A binder for this site must cover a largely nonpolar surface, made of helices, loops and the edge of a strand, while remaining a soluble protein itself. Burying hydrocarbon is favorable, but only where the two surfaces fit. The target is a coenzyme Q-binding protein COQ10 START domain-containing protein from Chloroflexota, and its sequence may represent a single domain.

Target: MIAVSGSTHMTFHLPVSVADAFAFYSDMQRLIPYLPHIRLVKTHADNHLRVCYFAKELTAYDINIYCDILVETDPLEYAIRVMPHQVRPFIKPKAGIQAASTYGRYTSESLFFPDGNGTRLEYSLELSAELPEPWALKLIPDPVLNSIASHITNARIDEIAHQFIQQSAAAIPAWAANGKVLA

Starting design, a 64-residue minibinder: MSDKQKKLEKIEKKIEKEIKRLEKKLKKAKDDEIAKALKIVIKILKGALDILEEMSEEEEKKDQ

Here is the predicted structure of the unmutated complex.
Amino acid sequence: MIAVSGSTHMTFHLPVSVADAFAFYSDMQRLIPYLPHIRLVKTHADNHLRVCYFAKELTAYDINIYCDILVETDPLEYAIRVMPHQVRPFIKPKAGIQAASTYGRYTSESLFFPDGNGTRLEYSLELSAELPEPWALKLIPDPVLNSIASHITNARIDEIAHQFIQQSAAAIPAWAANGKVLA
Amino acid sequence: MSDKQKKLEKIEKKIEKEIKRLEKKLKKAKDDEIAKALKIVIKILKGALDILEEMSEEEEKKDQ
């Protein structure tokens, strides 16, 4: 098994009030399309979703990591937290010649603070999983495989965090002008 | 050269040898499915070499 892990923390300025920024980011299901490398698989209930982290790595190897997430909002602290919450049916780890799949833990935190006339967003994102070893990589010692996996995953997690906020924040002006409804 | 870098270079050379072995098998392959599988494995191993090289460069920068 390969230990897949990646994490990042980023700070952003949003040109809206804390209350509006919090309200915009509270509807996580509508914001899933802004997350690169993430797709919605199933809605279990409001704010309880199965998503899949997907990537093609090492030029030719498809990775799929399924994560059950529960989205919690805290309007007193202006915080939005995405936490692991596994449900049935469980995903069995599989590795083939061209692809692997497993279950993983996807965690994020969005904290919203006043920043002049706008909002400072403190955004954290983390992914972890145990991935079955691809046959092609058997000649590589496990500690090196884990380092390769972390190197790749950190790059993808940085990409997800950066693109998610940049792209979703660009939708805030239209959202605010349209009665605070995502298009 | 550190012990970590020596380990990484040894692994890189092992991967390079395996790529050469598989490329020879690919030239001789007459079955389309075997050739397809060999191409995939070769690509994956070359991708792993690329990542190992990136990691080695980052370690050199940290040691400076």

Every structure and effect described here is computed, not measured. The binder meets the target with two helices. Its first lies along target residues 139 to 144, and its second runs from the target's Ile97 and Gln98, past Leu58 and Tyr61, to the helix bearing Ile148 and His151. Each round makes one or more swaps in the best binder so far, called the parent.

The first round makes Lys14→Val + Ile44→Val. Lys14, on the first helix, grazes the target's Leu139, while Ile44, on the second, sits among the target's Leu58, Tyr61, Ala136 and Leu137. In summary, the prediction is a large setback. The variant cannot be placed on the target with confidence. Removing a carbon from so enclosed a position as 44 may leave a gap, but either swap could be responsible.

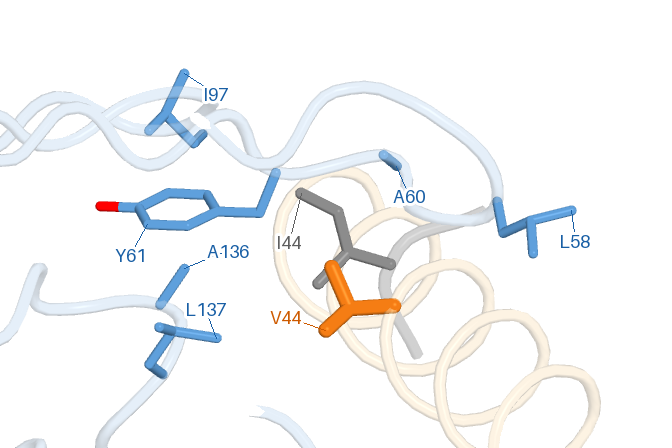
Ile44→Val beside the target's Leu58, Tyr61, Ala136 and Leu137, with the old side chain gray, the new one orange and target residues blue. The close-ups each come from a single predicted structure, whose polar contacts are dashed; the discussion ignores those that don't recur across predictions.

Next comes Ala48→Phe, on the second helix, where the alanine just reaches the target's Leu58, Leu137 and Ile140. Predicted binding goes down sharply. Again no reliable bound structure emerges. The surroundings are nonpolar, but a phenyl ring probably needs more room than they offer.

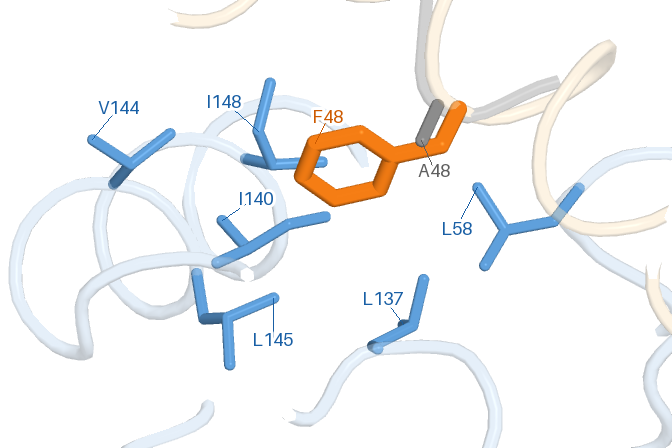
Ala48→Phe among the target's Leu58, Leu137, Ile140 and Ile148.

Ile40→Val + Met55→Leu alters both ends of the second helix's binding face. Ile40 rests against the target's Gln98, and Met55 against its Ser147, Ile148 and His151. The modelled interaction suffers badly. Val40 now meets the target's Ile97, and Leu55 leaves its former partners for Ala155. This suggests that the binder has shifted, though the two swaps cannot be separated.

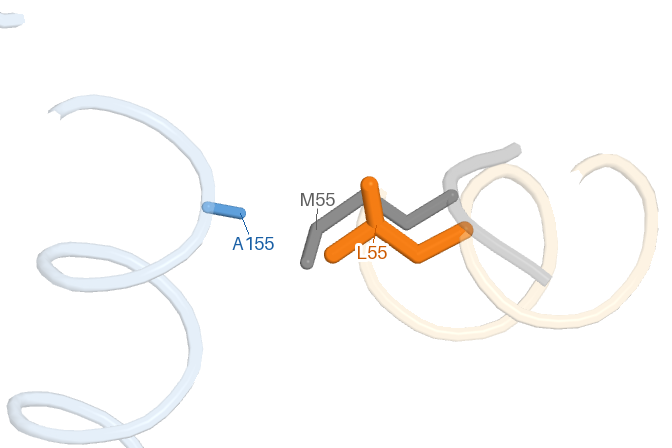
Met55→Leu near the target's Ala155, with the old binder laid onto the new pose.

In Ile15→Phe + Ile40→Phe, the residues replaced lean on the target's Ile140 and Gln98, respectively. The binder is now expected to bind much less readily. Phe15 adds the target's Val144, Phe40 spreads to its Ala60, Tyr61, Ile97 and Ala136, and the backbone of binder Lys43 gains a hydrogen bond to target Thr59. However, the binder's Ile11, Glu18 and Ile44 lose the target's Pro141, Leu139 and Ala136, respectively. One or both rings may gain their contacts by prying the rest of the interface out of place.

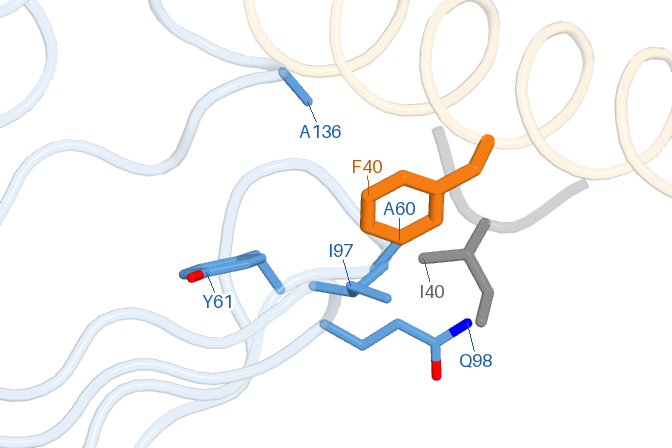
Ile40→Phe with the target's Ala60, Tyr61, Ile97, Gln98 and Ala136.

Ile11→Tyr + Lys14→Ser changes the first helix, where Ile11 lies against the target's Pro141 and Val144 and Lys14 skims its Leu139. This binder is predicted to bind more weakly than the parent. Tyr11 keeps the same partners, and Ser14 makes no lasting contact. The ring may fit less well than isoleucine, or serine, a poor helix former, may weaken the helix.

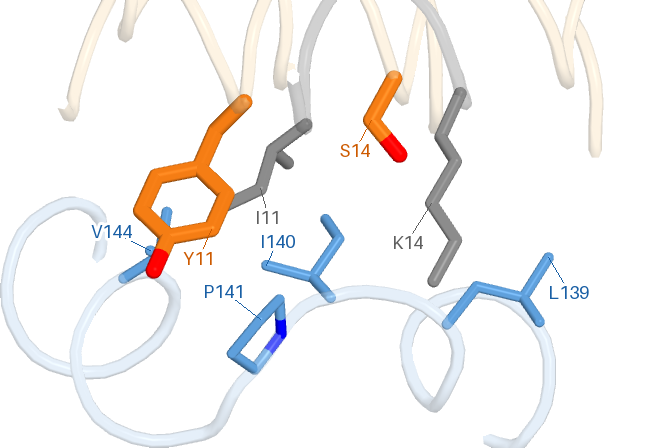
Ile11→Tyr + Lys14→Ser beside the target's Leu139, Pro141 and Val144.

Leu52→Ser replaces a second-helix residue that rests on the target's Ile148. Set against the parent, the variant is computed to bind far more weakly. Ser52 has no persistent contact with the target. The likely cause is lost nonpolar burial, since a short, polar side chain cannot cover Ile148 as leucine does.

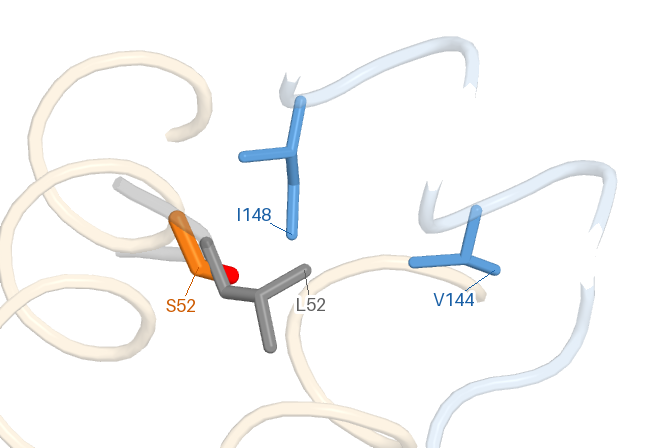
Leu52→Ser near the target's Val144 and Ile148.

Lys7→Leu falls early in the first helix, where the lysine has no stable partner on the target. The predicted result is an improvement. Leu7 settles against the target's Val144, probably extending the nonpolar strip that the binder's Ile11 and Ile15 form on successive turns. This variant becomes the parent.

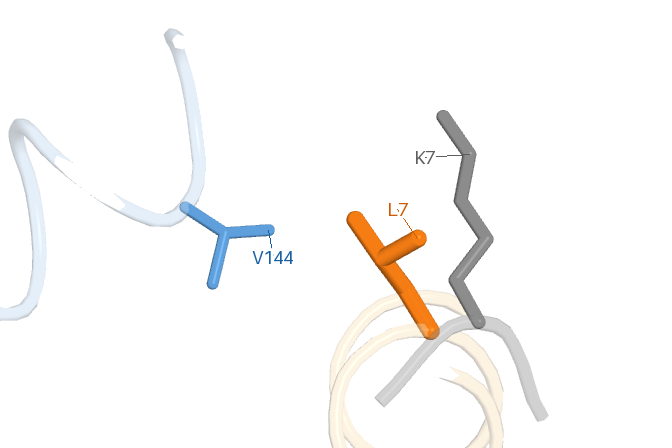
Lys7→Leu beside the target's Val144.

The following round makes Ala37→Lys + Val41→Gly in the second helix. Ala37 brushes the target's Ile97, and Val41 presses on its Ile97 and Ala136. Modelled binding goes up. Lys37 lies against the target's Ile97 and Trp135, Gly41 only skims Trp135 and Ala136, and the binder's Leu45 gains contact with target Ala136. Lysine's long hydrocarbon stem can cover nonpolar groups while its charge stays in water, and glycine may let the helix draw closer. Neither swap is tested alone, and both are carried forward.

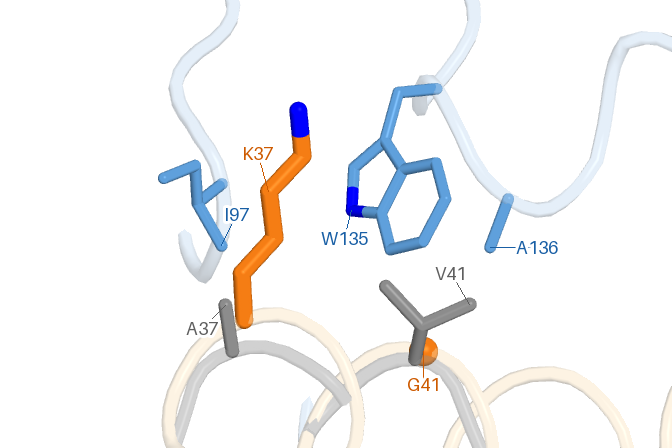
Ala37→Lys + Val41→Gly with the target's Ile97, Trp135 and Ala136.

Lys43→Leu + Ala48→Ser stays on that helix. Lys43 contacts the target's Thr59 and Ala60, and Ala48 lightly meets its Leu58, Leu137, Ile140 and Ile148. The predicted interaction is essentially unaffected, so the parent stands. Leu43 keeps Ala60 and Ser48 keeps the same light contacts, while the binder's Ile11 and Ile44 lose the target's Ile140 and Ala136. Serine's tolerance here, where phenylalanine is costly, suggests that size matters more than polarity at 48.

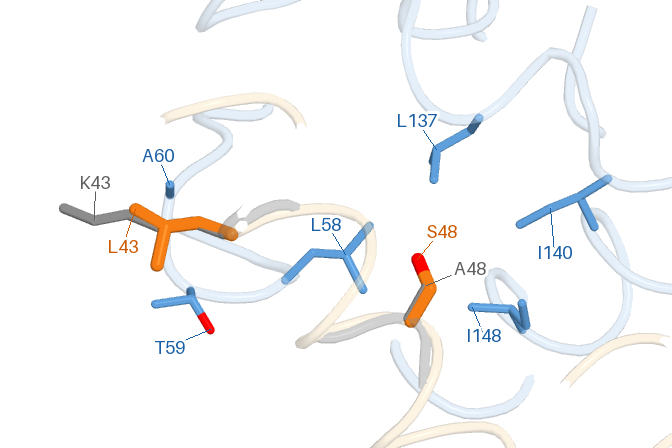
Lys43→Leu + Ala48→Ser near the target's Leu58, Thr59, Ala60 and Leu137.

Lys14→Arg exchanges one positive side chain for another, at a position that just reaches the target's Leu139. The binder is expected to bind about as before. Arg14 brushes the target's Leu139 and Pro141, apparently too lightly to matter, and the swap is not kept.

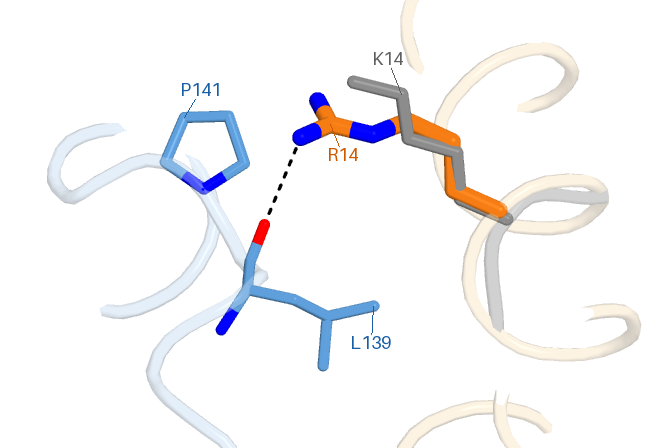
Lys14→Arg beside the target's Leu139 and Pro141.

Leu52→Glu returns to the leucine that covers the target's Ile148. This binder is modelled as binding more weakly than the parent. Glu52 finds no regular partner, and the binder's Ile11 loses the target's Ile140. Glutamate is longer than serine and better suited to a helix, so the loss with both points to a need for nonpolar contact here.

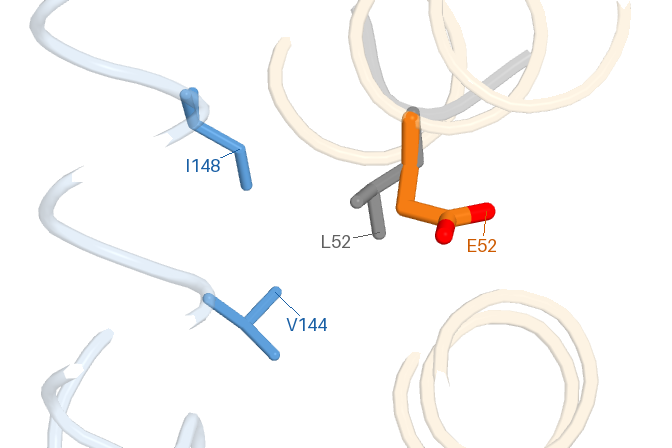
Leu52→Glu near the target's Val144 and Ile148.

In Lys43→Glu + Met55→Val, the lysine lies by the target's Thr59 and Ala60, and the methionine by its Ser147, Ile148 and His151. Variant and parent are predicted to bind about the same, and the parent stays. Glu43 retains Ala60 and Val55 retains only His151, while the binder's Leu8 and Leu52 both reach the target's Val144, perhaps compensating. Position 43 seems indifferent to charge.

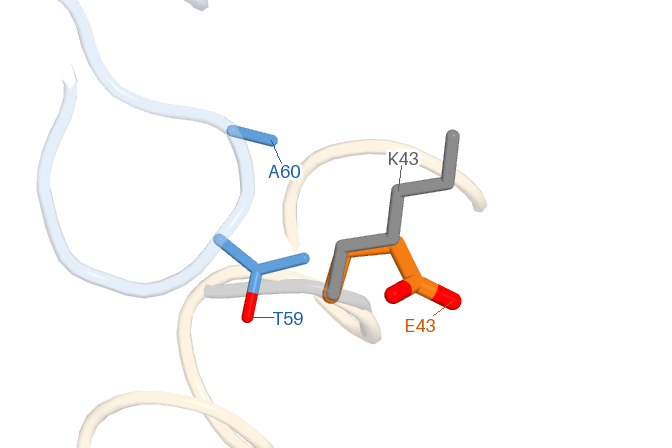
Lys43→Glu beside the target's Thr59 and Ala60.

Leu8→Tyr + Ile44→Met changes both helices. Leu8 has no consistent target contact, whereas Ile44 nestles among the target's Leu58, Tyr61, Ala136 and Leu137. The computed outcome is an improvement. Tyr8 grazes the target's Val144 and Ser147, and Met44 keeps Leu58 and Tyr61 while trading Ala136 and Leu137 for Pro134 and Trp135. Methionine's long, flexible chain may follow this hollow better, although tyrosine could also contribute. Both swaps enter the new parent.

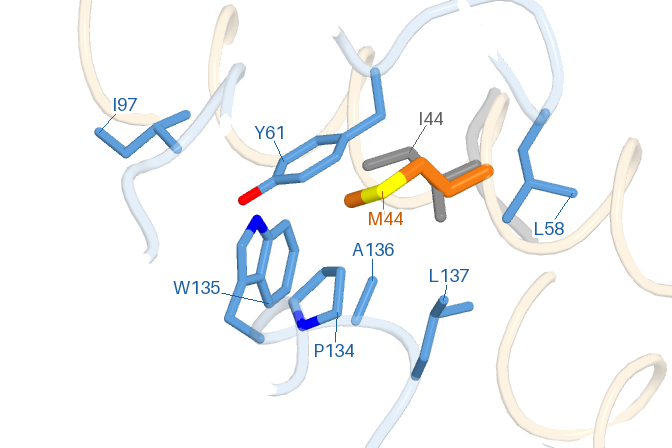
Ile44→Met among the target's Leu58, Tyr61, Pro134, Trp135, Ala136 and Leu137.

Met44→Val + Leu52→Ala shortens two second-helix residues, one touching the target's Leu58, Tyr61, Pro134 and Trp135, the other its Ile148. Predicted binding falls steeply. Val44 meets Leu58, Tyr61 and Leu137 but misses Pro134 and Trp135, and Ala52 loses hold of the target. Both changes plausibly leave nonpolar surface uncovered, though the earlier losses at 52 suggest that this position could explain much of the drop.

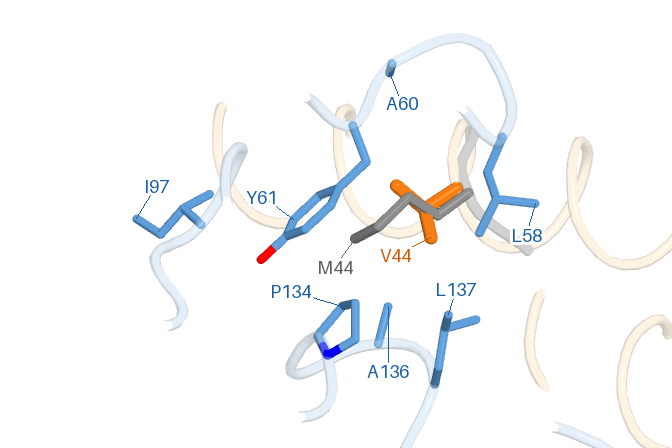
Met44→Val with the target's Leu58, Tyr61, Pro134 and Leu137.

Ile11→Phe + Ala48→Met enlarges two side chains. Ile11 rests on the target's Pro141 and Val144, and Ala48 sits just within reach of its Leu58, Leu137, Ile140 and Ile148. The modelled interaction suffers. Phe11 keeps the same partners, and Met48 turns the light contacts into close ones. Closer contact can mean crowding, which would agree with phenylalanine at 48, but an aromatic at 11 has also accompanied a loss before.

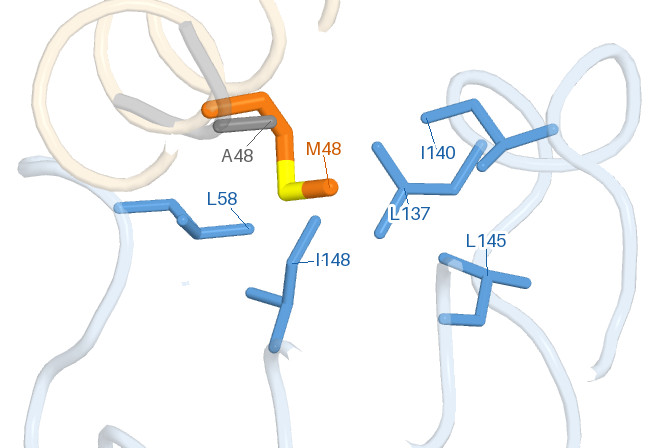
Ala48→Met among the target's Leu58, Leu137, Ile140 and Ile148.

Leu22→Gln + Met55→Ile replaces a first-helix leucine lying on the target's Trp135 and the methionine against its Ser147, Ile148 and His151. The binder is predicted to bind much as before, and neither swap is kept. Gln22 lets go of the target, while Ile55 preserves methionine's partners. Elsewhere, binder Tyr8 closes on target Val144, and binder Met44 exchanges target Trp135 for Ala136 and Leu137. The binder's Lys37 and Leu52 lose the target's Ile97 and Ile148. These gains and losses may roughly cancel.

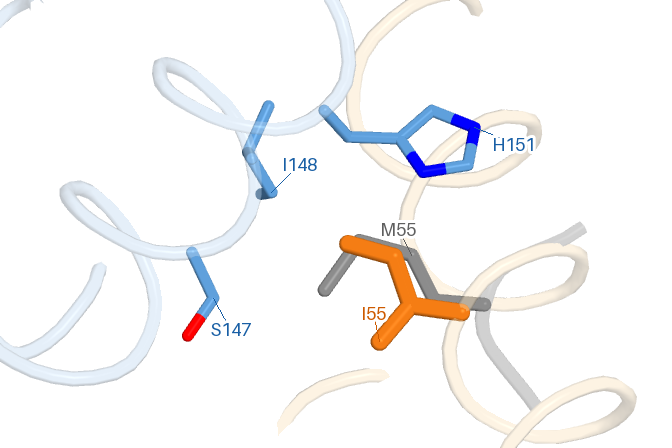
Met55→Ile with the target's Ser147, Ile148 and His151.

In Leu7→Trp + Lys37→Leu, the leucine touches the target's Val144, and the lysine its Ile97 and Trp135. This binder is expected to bind more weakly than the parent. Trp7 extends to the target's Pro141 and Pro143 as well as Val144, and Leu37 keeps lysine's partners. The contacts do not explain the loss, and it cannot be assigned to either swap.

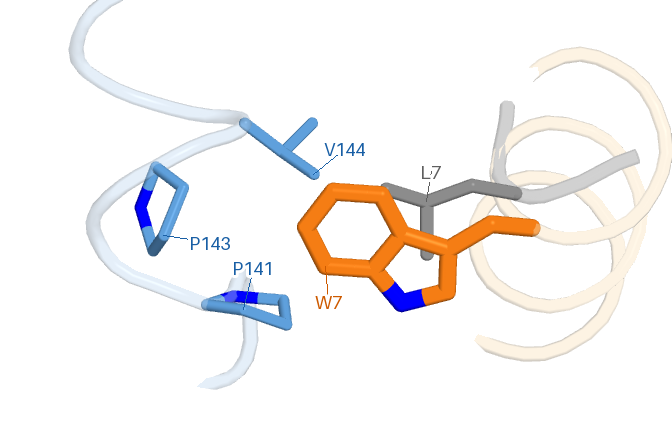
Leu7→Trp beside the target's Pro141, Pro143 and Val144.

The best design overall therefore carries Lys7→Leu + Leu8→Tyr + Ala37→Lys + Val41→Gly + Ile44→Met. It is predicted to bind far better than the starting design, with a confidently modelled interface.

Final design: MSDKQKLYEKIEKKIEKEIKRLEKKLKKAKDDEIAKKLKIGIKMLKGALDILEEMSEEEEKKDQ

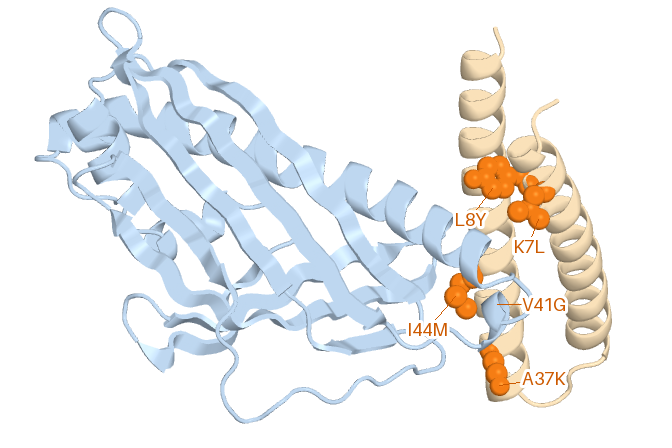
The whole final complex, with the target pale blue, the binder pale orange and the side chains that differ from the start as orange spheres.

For this target, the predictions favor nonpolar side chains of moderate size along both binder helices. On the first, Leu7, Ile11 and Ile15 cover the target's Ile140, Pro141 and Val144, and leucine at 7 is the only gain traced to a single swap. On the second, Ile40 meets the target's Gln98, Met44 fills the hollow between its Leu58, Tyr61, Pro134 and Trp135, and Ile51, Leu52 and Met55 gather around its Ile148 and His151. Lysine at 37 with glycine at 41 is favored as a pair, as is tyrosine at 8 with methionine at 44. Position 48 appears to need a small residue. Position 43 seems permissive, arginine serves as well as lysine at 14, and valine or isoleucine appears tolerated at 55.

The clearest things to avoid are a polar residue at 52 and a large ring at 48. Valine at 40 or 44, alanine at 52, leucine at 55, methionine at 48 and aromatics at 7, 11, 15 or 40 also accompany predicted losses, though always alongside another swap. Overall, the predictions favor covering the target's nonpolar surface with side chains that fit the available space, since added bulk often brings more contact yet weaker computed binding.